Researcher: Which surface of the target does the binder cover? The target is a HicA family toxin from a type II toxin-antitoxin system in Paracoccaceae, and the binder is a 92-residue minibinder.

Target sequence: METNSRRLLKLLKEAGFEEVSSKGSHLKLRKGDRTVILPHPKKDLPLGTVRSIYQQAGLLQPPARKEMTCAITSPSFIRTGTAPSA

Starting binder: QDWIEDLLRSDFAMDPEAAAAFFGPRNARRVKRVIRRARSAEARIDAFIELLREFSDPADRYLLIESINHVRRRAGLSSGRYIARVREVYAQ

Predicted structure:
Amino acid sequence: METNSRRLLKLLKEAGFEEVSSKGSHLKLRKGDRTVILPHPKKDLPLGTVRSIYQQAGLLQPPARKEMTCAITSPSFIRTGTAPSA
Amino acid sequence: QDWIEDLLRSDFAMDPEAAAAFFGPRNARRVKRVIRRARSAEARIDAFIELLREFSDPADRYLLIESINHVRRRAGLSSGRYIARVREVYAQ
């Protein structure tokens, strides 16, 4: 994941987000119904902030919330997730 | 997953009054009401944590957690008091 805010802003713009406002050291970007709040400029965003930004943008892979550390460990598998404890 | 802990342990925080300019209008109104009505930093944080249940927009949820961190840090309250509760409410 990208932790530099300038690079992350470029990634968001390439994904179709546009800056719509700013306040203090935060930018608001939008694409359709998605809104992203990006602290900028920051050379090193905290990992929690970066994960949230990816989640806000819809760029995050299916979450680890499936509670499986691994569904099936194979080079060709993708999302065969094992369901969580339920 | 643990990004909530990372955020609450960080210096990353946005004043909830400043953040209100970024929330959607209904959520901004809710946040402003908490700012006006809460009589202590702890009460304000408690109210913000409960608002997480009602926010559906991921950007608004993120910003509310930054606002919690701002109020917590200004009041000198430890992050450890809130991590588990914020994580629990956020997951619902």

Modeller: It lies across the target's strands around H26 and I37, the loop containing P46, and the helix running through G48 to Q56. The structures and the effects of mutations are all computational predictions, evaluated at the interface rather than measured.

Researcher: What does D57→L/A59→V do to the binder?

Modeller: Predicted affinity falls sharply. Binder A59, in helix 5, sits against target T35 and Q56, while loop residue D57 has no stable contact. The mutant cannot be placed reliably. Branched valine may crowd the site, but either mutation could be responsible.

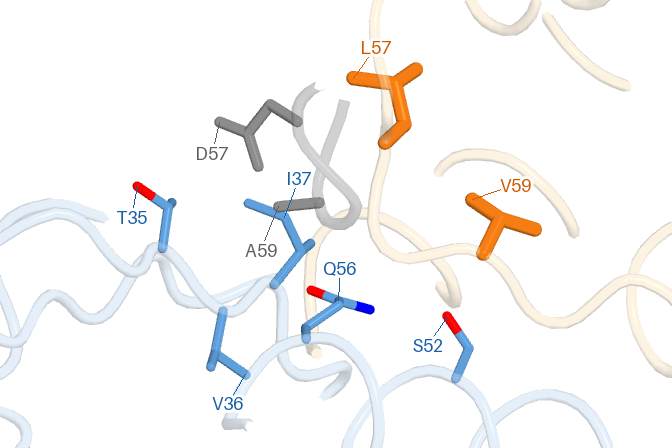
D57→L/A59→V overlaid on the earlier pose near target T35 and Q56, with old side chains gray, new ones orange and target residues blue. Each close-up shows one of several predicted models, with close polar atoms joined by dashes; the text follows the consensus of the predictions, so the two can differ.

Researcher: And A59→R/L63→V?

Modeller: The predicted effect is strongly negative. Binder L63, a turn along from A59, rests on target I37. Arginine adds bulk and charge while valine shortens a hydrophobic contact; with no dependable pose, their effects cannot be separated.

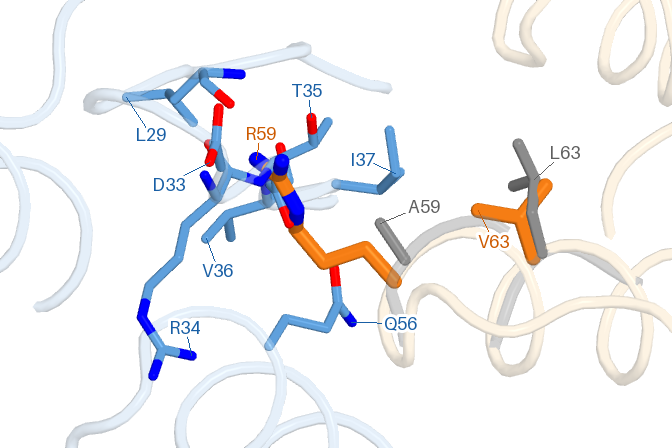
A59→R/L63→V overlaid on the earlier pose near target T35, I37 and Q56.

Researcher: How does D6→M/E66→W fare?

Modeller: It is far inferior by the score. Binder D6, in helix 1, grazes target L47 and G48, and E66, in helix 5, hydrogen-bonds to target H26. Both carboxylates give way to hydrophobic groups, and the binder's placement becomes uncertain.

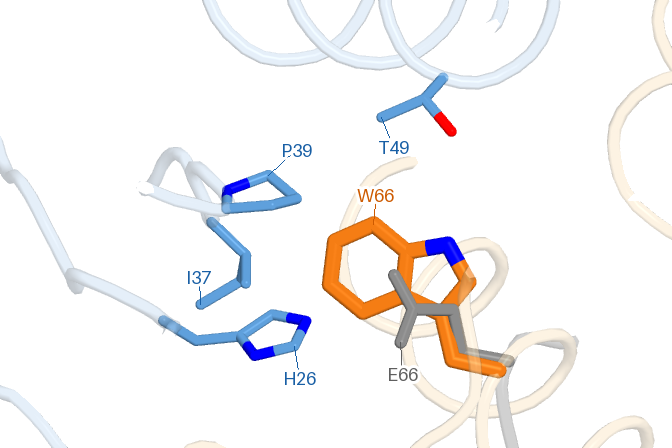
E66→W overlaid on the earlier pose near target H26, I37 and P39.

Researcher: What about A59→G alone?

Modeller: That is expected to hurt. Glycine removes the methyl group touching target T35 and Q56, and no trustworthy pose emerges. Lost packing and a more flexible helix are both plausible causes.

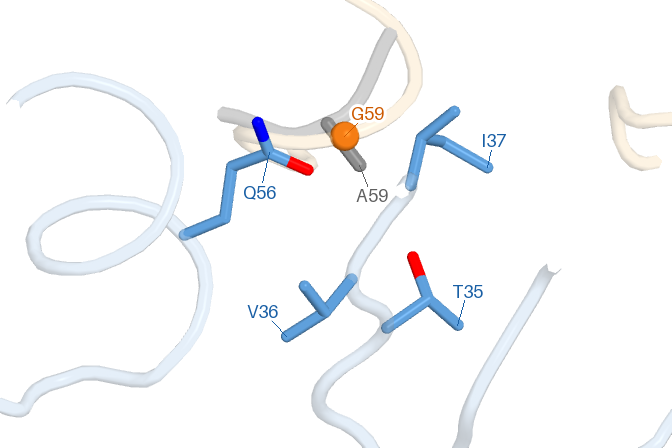
A59→G beside target T35, I37 and Q56.

Researcher: And the pair A21→E/A59→G?

Modeller: Predicted affinity is again lower than the starting design's. Binder A21, in helix 2, only brushes target K23. Glutamate might complement that lysine, but the pose remains unresolved and the glycine mutant is not rescued.

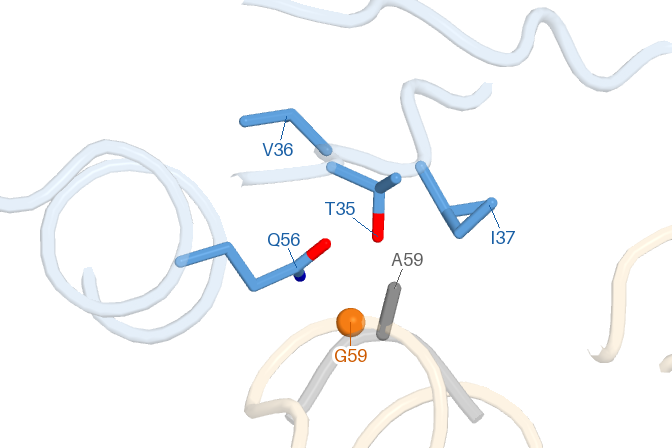
A59→G in the double mutant, beside target T35 and Q56.

Researcher: What happens with Q1→P/A21→S?

Modeller: Predicted affinity rises greatly, making this the current lead. Proline gives up binder Q1's faint contact with target R51, and binder S21 skims target K28 as well as K23. Binder L7 gains target G48, and binder F22 gains target S21 and L27. Meanwhile binder W3 loses G48 and S52, and binder Y62 loses S52. The binder may seat itself differently, but neither mutation can take individual credit.

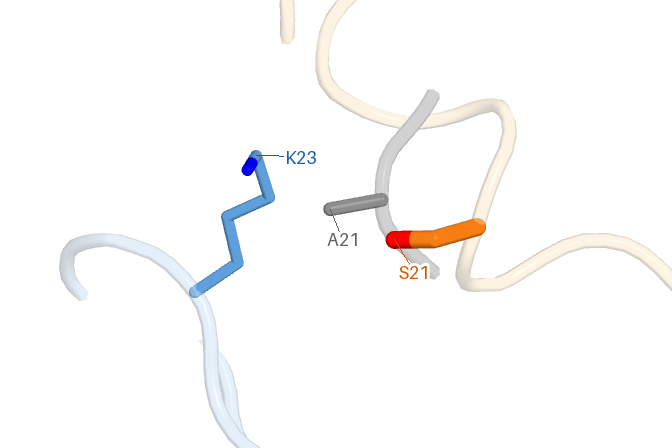
A21→S beside target K23.

Researcher: What does A18→Q/F22→N do to the current lead?

Modeller: It is expected to hurt badly. Binder F22, in helix 2, spreads over target S21, S22, K23, H26, L27, K28 and I37, with a backbone hydrogen bond to K28. Asparagine trades all that for a hydrogen bond to the K23 backbone. Binder position 18 stays in marginal contact with K23, so lost hydrophobic coverage is the likelier cause.

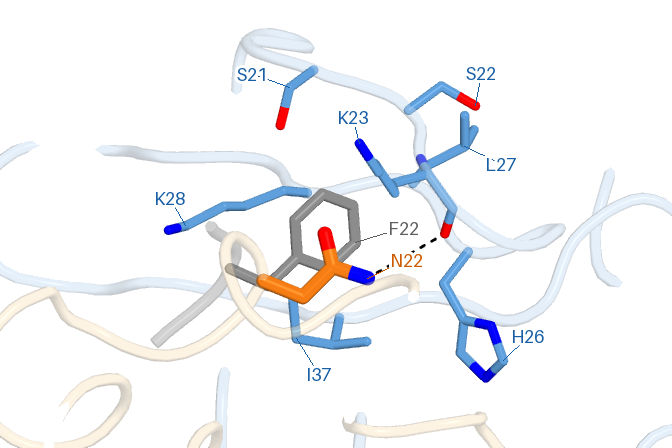
F22→N among target K23, H26, K28 and I37.

Researcher: And F22→Y/E66→N?

Modeller: Predicted affinity drops steeply. Tyrosine still lies against target K23, K28 and I37, but hydrogen-bonds to the K23 backbone and loses the bond to K28. The shorter binder N66 hardly reaches target H26 and no longer bonds to it. Either loss could matter.

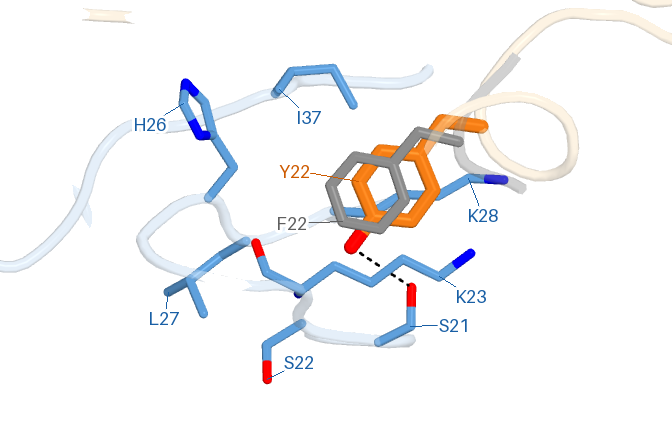
F22→Y among target K23, K28 and I37.

Researcher: How about D6→A/F12→W?

Modeller: The mutant is much inferior by the score. In the current lead, binder D6 hydrogen-bonds to the backbone of target L47 and G48, and loop residue F12 nestles among target P39, K42, L45, P46 and T49. Alanine cannot make those side-chain bonds and tryptophan may be too large, though no pose is firm enough to tell.

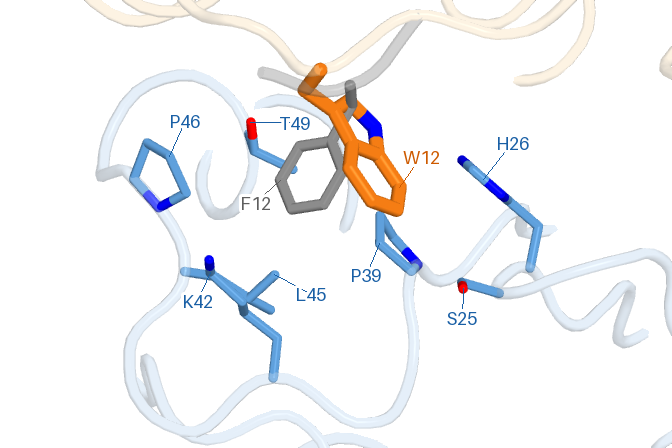
F12→W overlaid on the earlier pose among target P39, K42, L45, P46 and T49.

Researcher: What about F22→L?

Modeller: The predicted effect is positive, and the current lead now carries Q1→P/A21→S/F22→L. Leucine retains contact with target S22, K23 and K28, including the backbone bond to K28, but gives up S21, H26, L27 and I37. Fewer contacts do not explain a gain; perhaps a smaller nonpolar group fits the lysines' hydrocarbon stems more comfortably.

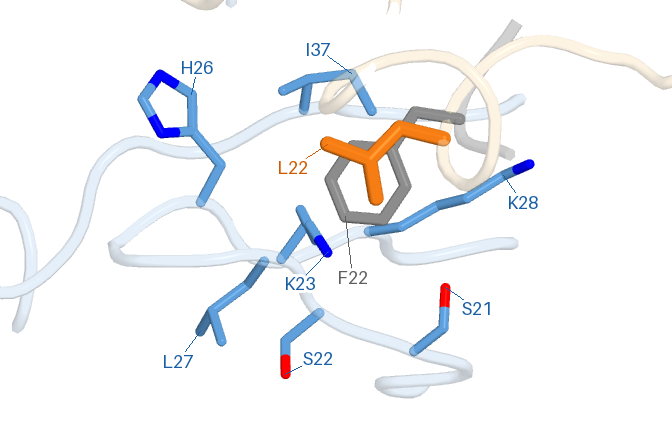
F22→L among target S22, K23 and K28.

Researcher: What does E66→R do?

Modeller: Predicted affinity is much lower. Glutamate both touches and hydrogen-bonds to target H26, whereas arginine finds no lasting partner. Binder Y62 gains target Q56 without compensating. Together with the tryptophan and asparagine mutants, this suggests that the histidine favors a carboxylate.

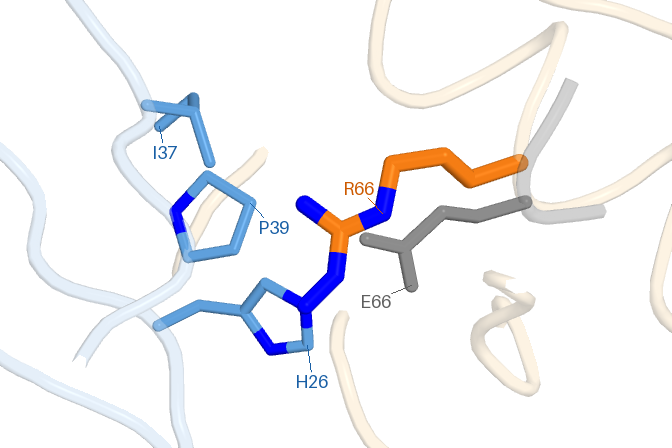
E66→R near target H26, I37 and P39.

Researcher: And Q92→F?

Modeller: Its predicted effect is negative. Neither side chain at the binder's C-terminus makes steady contact with the target, so the contacts offer no explanation.

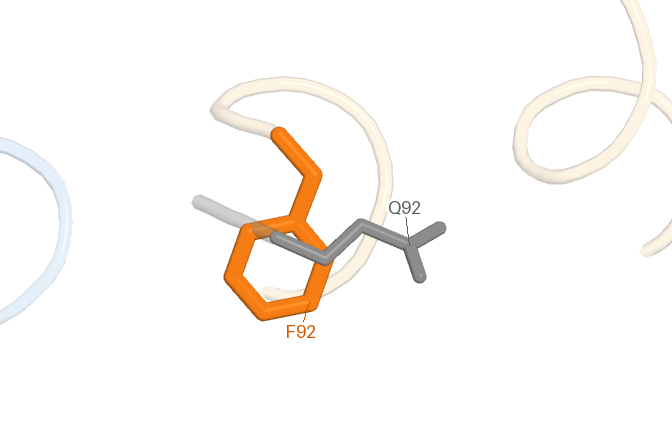
Q92→F with the old binder overlaid on the new pose and no target residue close enough to draw.

Researcher: How does G24→L fare?

Modeller: It is expected to hurt considerably. Binder G24, in the loop after helix 2, lightly touches target K28, and leucine does not. That small loss hardly accounts for the result; the loop may need a backbone shape that glycine adopts easily.

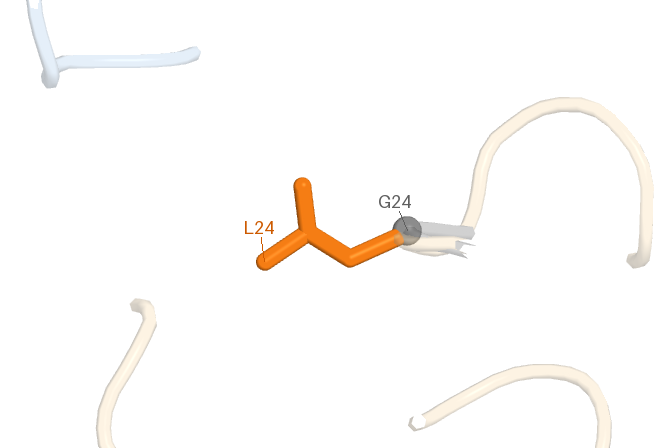
G24→L, with no target residue close enough to draw.

Researcher: What about D6→T/A91→V?

Modeller: Predicted affinity falls. Threonine keeps binder D6's hydrogen bond to the backbone of target G48 but loses the packing there. Aspartate's charge may better suit the start of this target helix, where backbone NH groups are typically exposed. Binder position 91, in helix 6, stays off the target, though its influence cannot be excluded.

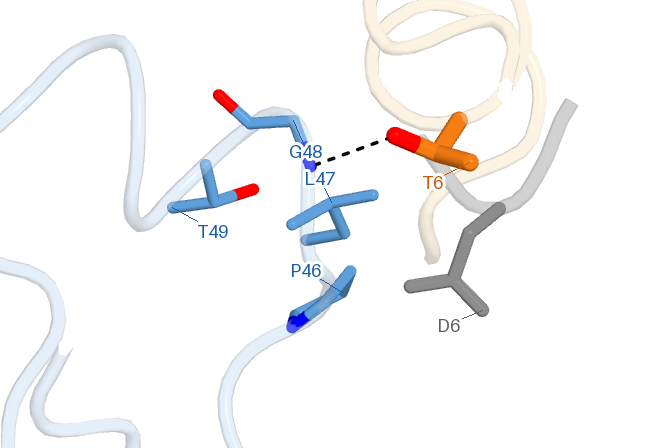
D6→T beside target L47 and G48.

Researcher: And D6→E/M14→P?

Modeller: This mutant is markedly inferior by the score. The longer glutamate loses the G48 bond and merely grazes target L47, G48 and R51. Binder loop residue M14 lies against target K23 and H26; proline keeps H26 and exchanges K23 for K42. New contacts appear elsewhere, but binder L22 loses its packing with target K28, and binder A59 with target Q56. Either mutation could drive this rearrangement.

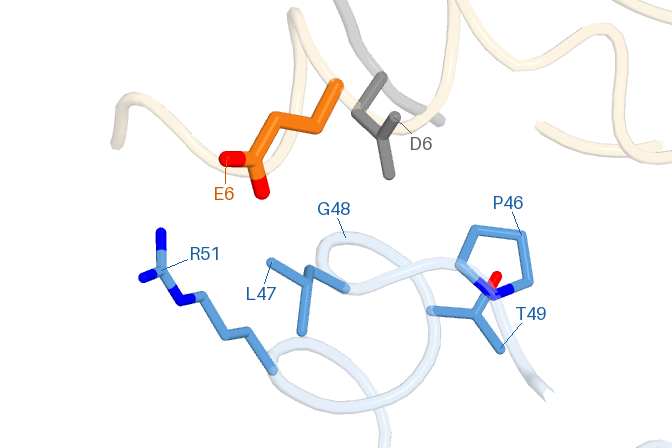
D6→E beside target L47, G48 and R51.

Researcher: What does Y90→S do?

Modeller: Predicted affinity is essentially unchanged, and the current lead stays. Binder Y90, in helix 6, has only a glancing contact with target Q55. Serine loses it, suggesting that it contributes little.

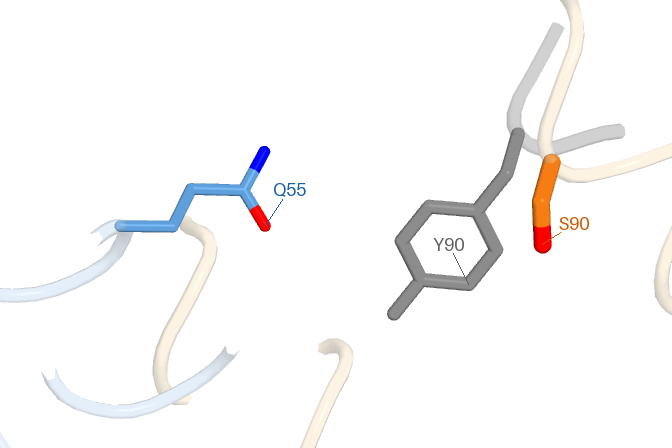
Y90→S near target Q55.

Researcher: How about L63→F?

Modeller: The predicted effect is heavily negative. Leucine meets target I37, but with phenylalanine the binder has no reliable placement. Valine also fared poorly in a double mutant, so the site may need leucine's particular shape as well as its hydrophobicity.

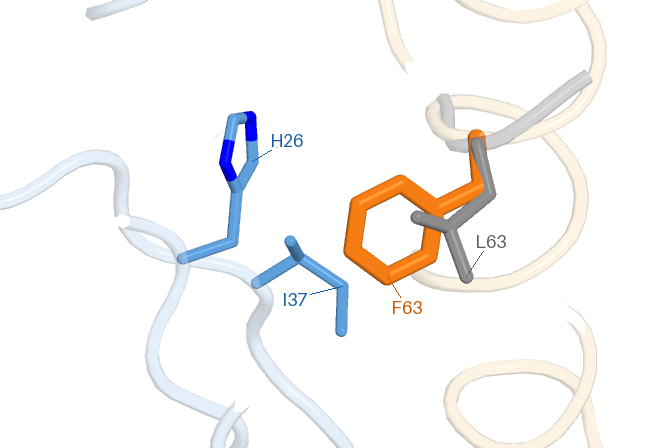
L63→F overlaid on the earlier pose near target H26 and I37.

Researcher: And A59→L?

Modeller: Predicted affinity falls a long way, and no credible pose replaces alanine's fit against target T35 and Q56. With glycine, valine and arginine also appearing in poorer mutants, the inference is a tight space that suits a single methyl group.

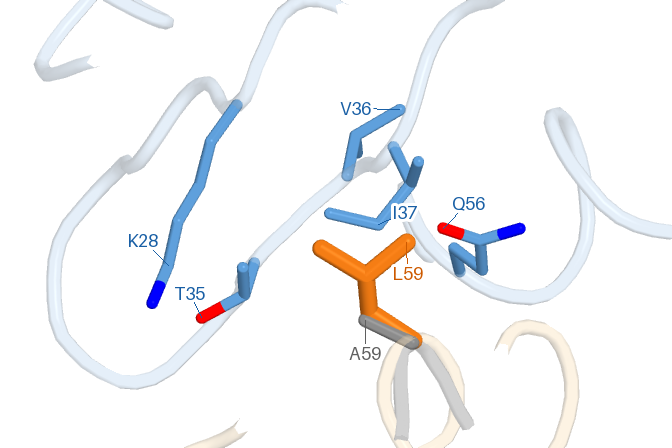
A59→L overlaid on the earlier pose near target T35, I37 and Q56.

Researcher: Which design comes out best overall?

Modeller: The one carrying Q1→P/A21→S/F22→L. It is far superior to the start by the score, and its interface is predicted with confidence.

Final binder: PDWIEDLLRSDFAMDPEAAASLFGPRNARRVKRVIRRARSAEARIDAFIELLREFSDPADRYLLIESINHVRRRAGLSSGRYIARVREVYAQ

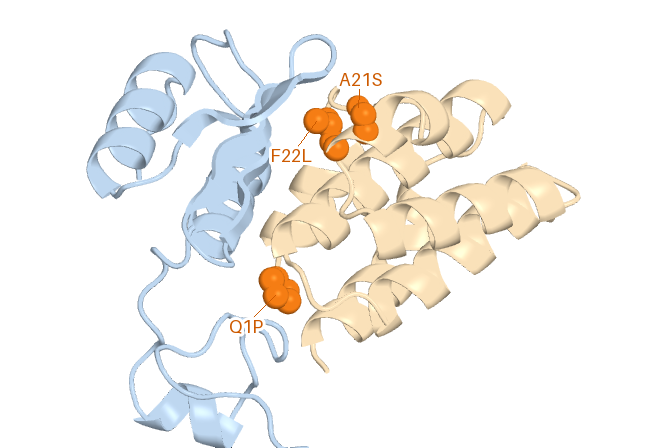
The final complex, with the target pale blue, the binder pale orange and side chains that differ from the start as orange spheres.

Researcher: So what does this target want from a binder?

Modeller: The predictions favor closely fitted nonpolar side chains with a few well-placed hydrogen bonds. On binder helix 5, that means alanine at 59 against target T35 and Q56, leucine at 63 against I37, and glutamate at 66 for H26. Binder position 22 favors leucine beside target K23 and K28, keeping its backbone bond to K28. Binder P1 and S21 are favored as a pair.

Less certainly, since they change only in double mutants, the binder should keep D6 at target G48, F12 among P39, K42, L45, P46 and T49, and M14 against H26. Binder W3, L7, P58 and Y62 also line the interface but are untested.

The predictions argue against resizing binder A59, adding bulk at 63 or 24, replacing the carboxylate at 66, and probably polar groups at 22. Hydrophobic additions away from the interface bring no predicted benefit.